Designing a minibinder against UPF0147 protein EF806_02545

The target is UPF0147 protein EF806_02545, from Euryarchaeota.

Target sequence: MMSTKEETIRECVDIIEKIIADASVPKNIRRVVGEVRSNILDESKDIPMRATMAISLLEEISSDSNMPLPTRTKIWEVISLLETISVD

Starting binder sequence: MTRAERIAFLRVKIAGVVAEIEKSTREGAEAKVKLPRVQREHAELVKSPEGGKEAVRTTKEDIELYKILRAAQEQLAKHRQQKLAAALA

Nothing here has been tested at the bench: all structures and effects on binding are a model's predictions.

We begin with Q75→E in the binder's second helix. This mutant ranks far lower than the parent, our name for the best design so far. Q75 only grazes the target's S80, yet with glutamate there the model finds no reliable binding pose. The target carries E77 and E83 on either side of that serine, so an added negative charge may be repelled.

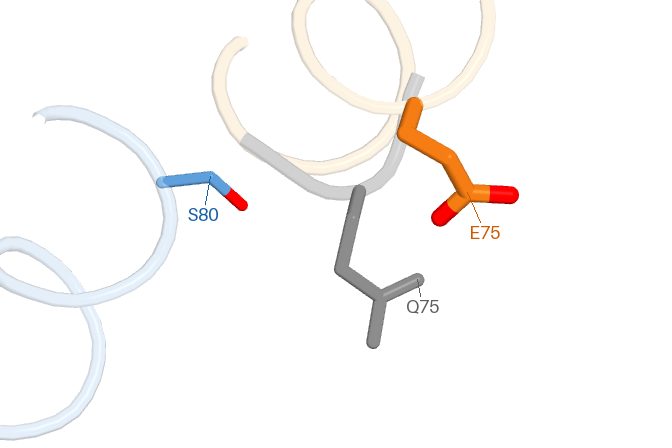
Q75→E near the target's S80, with the old side chain in gray, the new one in orange and target residues in blue. Here and below, any dashes link polar atoms that lie close in one sampled model; a bond that most other predictions lack is treated as absent in the text.

At the same position, Q75→K ranks about level with the parent, which stays. Lysine brushes the target's S80 just as glutamine does. A positive charge is tolerated at this edge of the interface, but it finds no new partner.

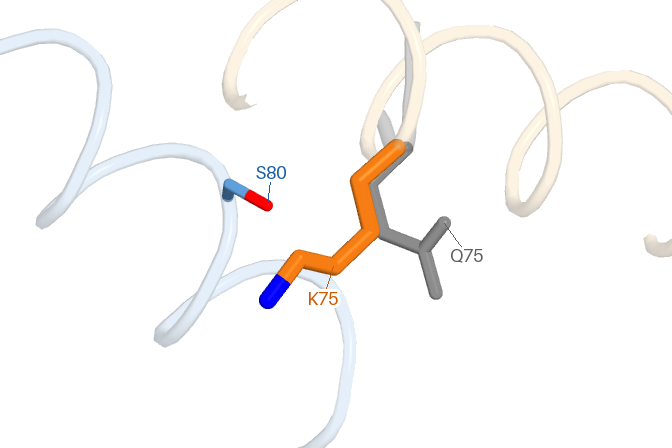
Q75→K beside the target's S80.

The next mutant pairs I68→K with Q73→R, and it is far inferior by the score. In the parent, binder I68 rests against the target's T73 and E77, and binder Q73 against its W76. The mutant has no convincing pose. Two long, charged side chains may be hard to accommodate in this packed region, though we cannot say which matters more.

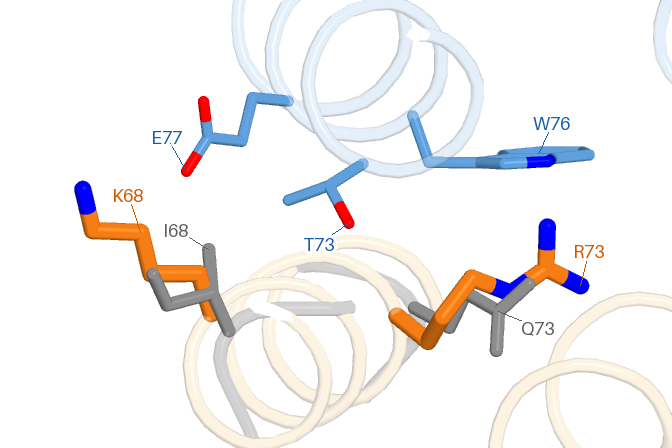
I68→K and Q73→R with the target's T73, W76 and E77.

Moving to the binder's first helix, K23→A ranks lower. Lysine lies against the target's E59, while alanine hardly reaches it. The likely cost is the loss of both length and positive charge next to an acidic residue.

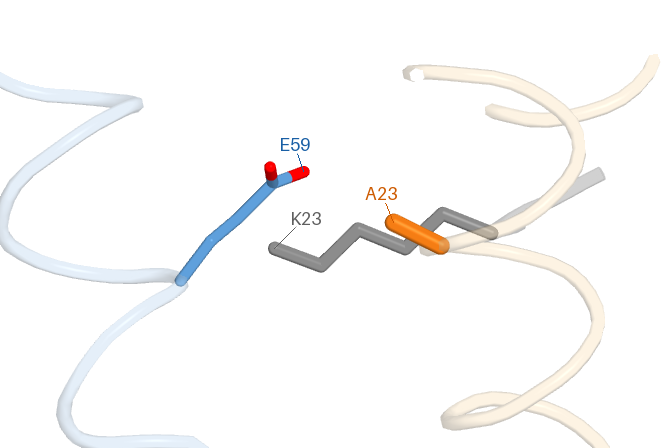
K23→A opposite the target's E59.

Now take A72→M together with R80→K, a mutant that ranks far below the parent. Binder A72 sits against the target's W76 and E77, with a backbone hydrogen bond to S80. Binder R80 forms salt bridges, pairings of opposite charges, with the target's E59 and E83. The model cannot place the mutant with confidence. Methionine might crowd the site, or lysine might span the two acids less well than arginine's broad tip; this pair cannot tell us.

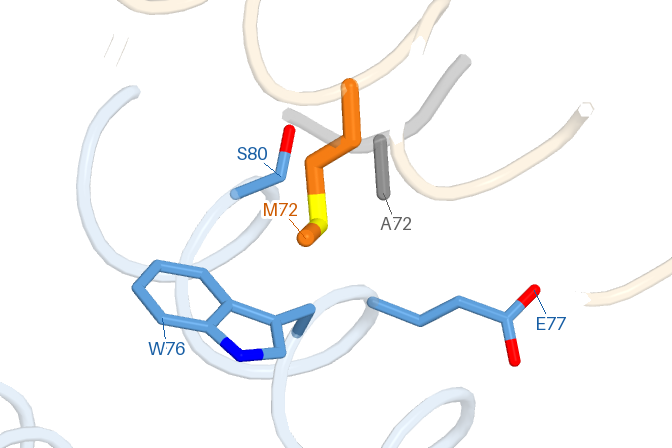
A72→M, overlaid on the parent's pose, with the target's W76, E77 and S80.

A72→I on its own is superior by the score and becomes the new parent. Isoleucine keeps the packing against the target's W76 and E77, but the backbone hydrogen bond to S80 goes. So do the backbone hydrogen bond from binder L65 to target T73, and the contacts of binder I68 with target E77 and binder H79 with target T84. The gain comes despite these losses, plausibly because a branched, nonpolar side chain fills the space beside the tryptophan more snugly.

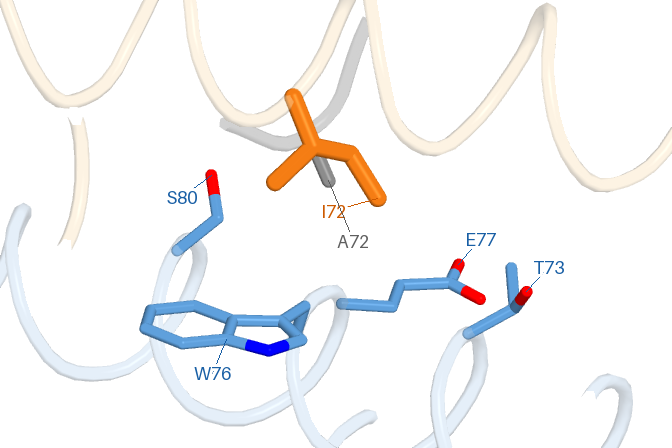
A72→I among the target's T73, W76, E77 and S80.

With I72 carried forward, we try E27→D and Q75→H, and the mutant ranks much lower. In this parent, binder E27 lies against the target's W76 and makes a salt bridge to its R72. Aspartate, one carbon shorter, keeps the tryptophan contact but loses the bridge. Histidine at binder position 75 skims the target's S80, as glutamine does. The lost bridge is the visible difference, although the histidine may contribute too.

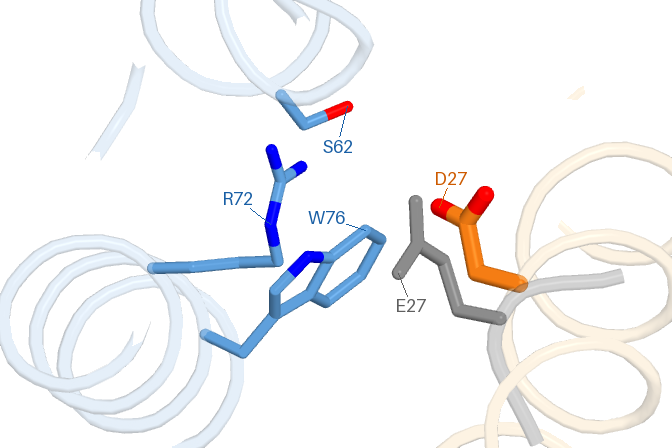
E27→D with the target's S62, R72 and W76.

With H79→R, the mutant is inferior by the score. Binder H79 both hydrogen-bonds to the target's E83 and nestles against it. Arginine replaces this with a salt bridge, but the packing is gone. Binder R80 and K83 already pair with that glutamate, so another positive charge may be worth less than the fit of the ring.

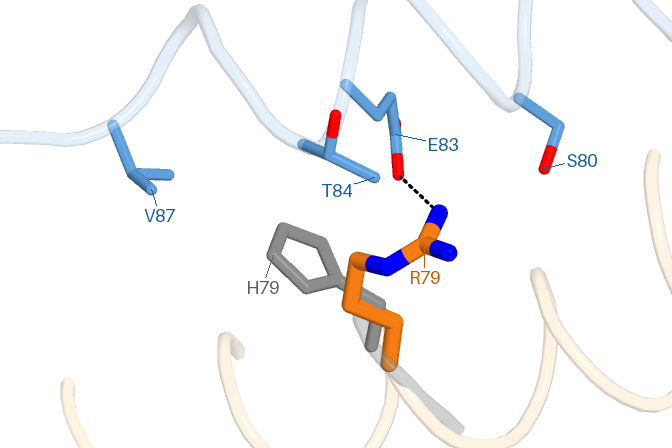
H79→R with the target's S80, E83, T84 and V87.

Next come E20→D and R80→I, which together rank far lower. Binder E20 sits close to a like charge, the target's E83, and aspartate retains that charge. Isoleucine cannot make the salt bridges that binder R80 forms with the target's E59 and E83. No dependable pose emerges. Leaving those acids without their shared partner is a reasonable explanation, but neither substitution is tested alone.

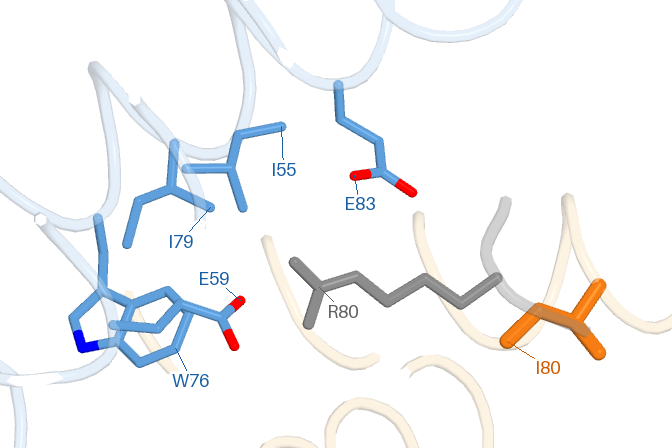
R80→I, overlaid on the parent's pose, with the target's I55, E59, W76, I79 and E83.

The single substitution E27→P is far inferior by the score. Proline cannot reproduce the glutamate's salt bridge to the target's R72, and it lacks the backbone amide hydrogen that a helix relies on. The model no longer settles on a pose, perhaps because the binder's first helix is distorted where it meets the target's W76.

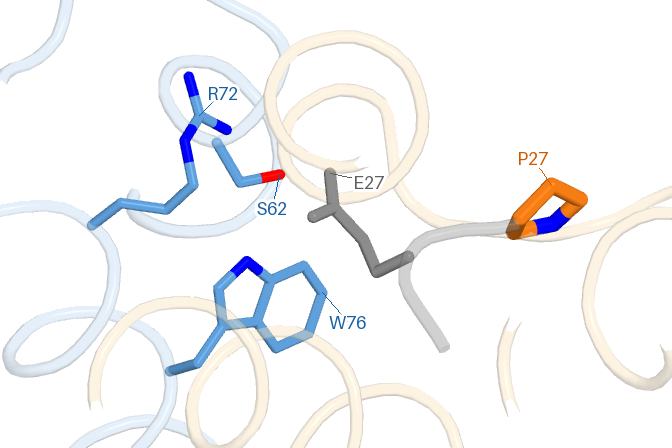
E27→P, overlaid on the parent's pose, with the target's S62, R72 and W76.

Combining K23→L with H79→V gives a mutant that ranks far beneath the parent. By now binder K23 forms a salt bridge with the target's E59 as well as lying against it, and binder H79 hydrogen-bonds to the target's E83. Neither nonpolar replacement can supply these interactions, and the binding pose becomes uncertain.

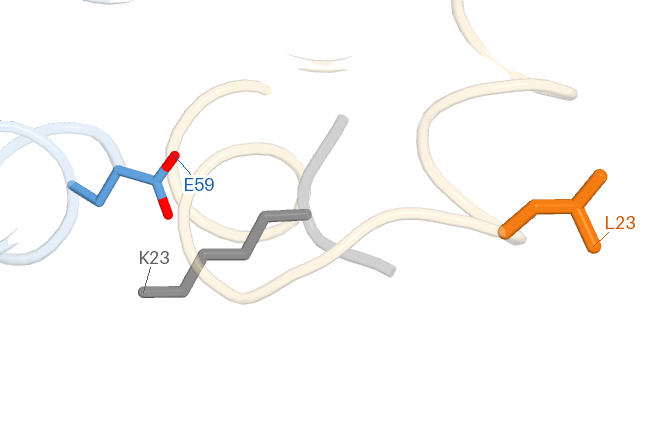
K23→L from the double mutant, overlaid on the parent's pose, with the target's E59.

K23→L by itself also ranks far lower, again without a trustworthy pose. So this substitution is enough to do the damage, and the effect of the valine remains unknown. Alanine and leucine both remove the charge facing the target's E59. Leucine may additionally shield that acid from water, which could explain its larger drop, though the two are judged against different parents.

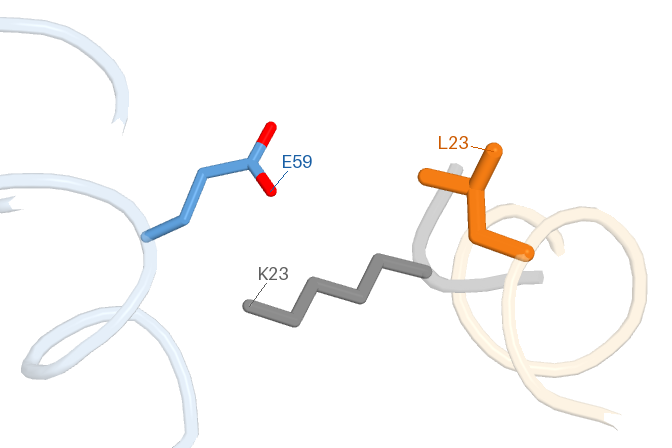
K23→L alone, overlaid on the parent's pose, with the target's E59.

The mutant carrying K23→R and L65→H ranks higher, and both substitutions pass into the new parent. Arginine keeps the packing and salt bridge with the target's E59 and also reaches its W76; arginine's flat, charged tip is well suited to an aromatic ring. On the binder's second helix, histidine preserves leucine's contacts with the target's L69 and P70, and exchanges packing against T73 for a hydrogen bond to it. Either change could account for the gain, or both.

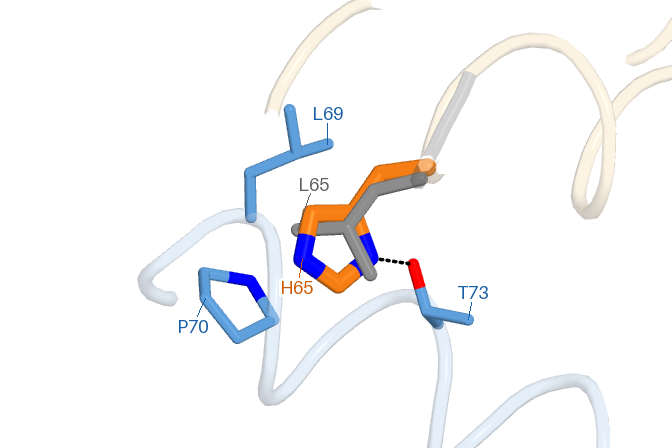
L65→H with the target's L69, P70 and T73.

From this parent, L69→Q with Q75→H is far inferior by the score. Binder L69 is tucked against the target's R72, T73 and W76, whereas binder Q75 has no lasting contact. The mutant cannot be docked with any certainty. Suspicion falls on the leucine's replacement, since it puts a polar amide into a closely packed spot.

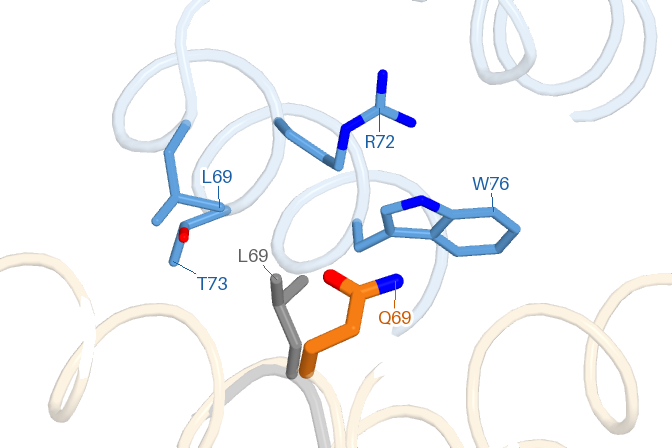
L69→Q from the double mutant, overlaid on the parent's pose, with the target's L69, R72, T73 and W76.

Then we have F9→W with I72→A, which ranks much lower. Neither aromatic residue at binder position 9 holds a contact with the target. At position 72, isoleucine's packing against the target's W76 and E77 gives way to alanine's faint contact with W76 and S80. Binder R23 also loses the tryptophan, while binder E30 gains a salt bridge to the target's R72. This fits the earlier preference for isoleucine, although F9→W could act through the binder's own fold.

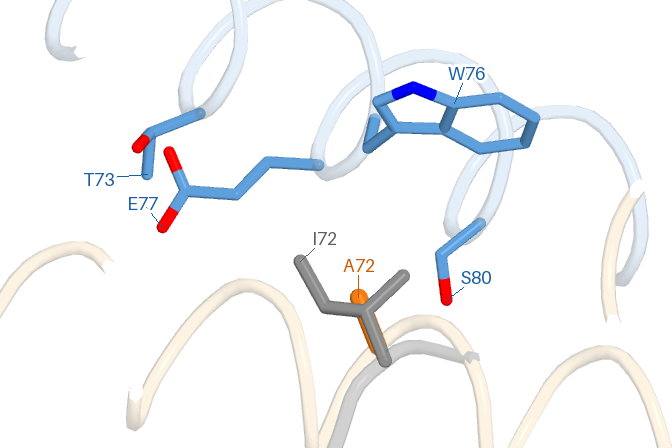
I72→A among the target's T73, W76, E77 and S80.

Made alone, L69→Q ranks far lower and leaves the model without a credible pose. The histidine at binder position 75 is therefore not needed for such a drop. Glutamine is close to leucine in size, which suggests that the patch formed by the target's R72, T73 and W76 calls for a nonpolar side chain of leucine's shape.

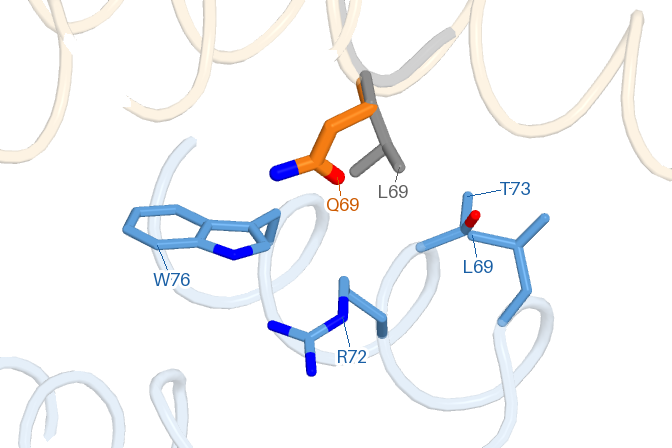
L69→Q alone, overlaid on the parent's pose, with the target's L69, R72, T73 and W76.

The best design overall carries K23→R, L65→H and A72→I. It ranks far higher than the starting binder, and its interface is predicted with confidence.

Final binder sequence: MTRAERIAFLRVKIAGVVAEIERSTREGAEAKVKLPRVQREHAELVKSPEGGKEAVRTTKEDIEHYKILRAIQEQLAKHRQQKLAAALA

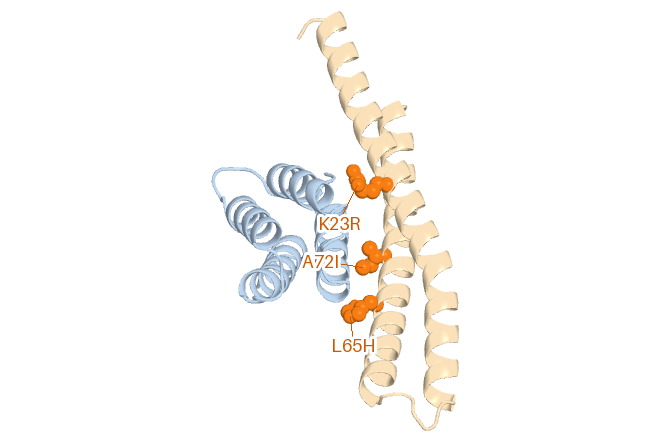
The whole final complex, with the target in pale blue, the binder in pale orange and the side chains that differ from the start as orange spheres.

So what does this target want? The predictions favor close packing around its W76, which binder R23, E27, L69, I72, Q73 and L76 all touch. The clearest evidence is for nonpolar side chains at two of these positions: leucine over glutamine at 69, and isoleucine over alanine at 72. Nearby, binder D62, H65 and Y66 cover the target's L69, while H65 and I68 meet its T73. Histidine suits position 65, though it is only tested alongside R23.

They also favor positive and hydrogen-bonding partners for the target's E59 and E83. That means lysine or arginine at binder position 23, and histidine over arginine at 79. The best design keeps R80 bridging both acids and K83 pairing with the target's E83, though neither is varied alone. Binder position 27 does best as glutamate among the residues tried, even though its salt bridge to the target's R72 is absent from the final model.

For predicted binding, the binder should avoid alanine or leucine at 23, proline at 27, glutamine at 69 and glutamate at 75, with caution also over charges at 68 and 73 together. A new salt bridge is no guarantee of a higher rank when packing is given up with it.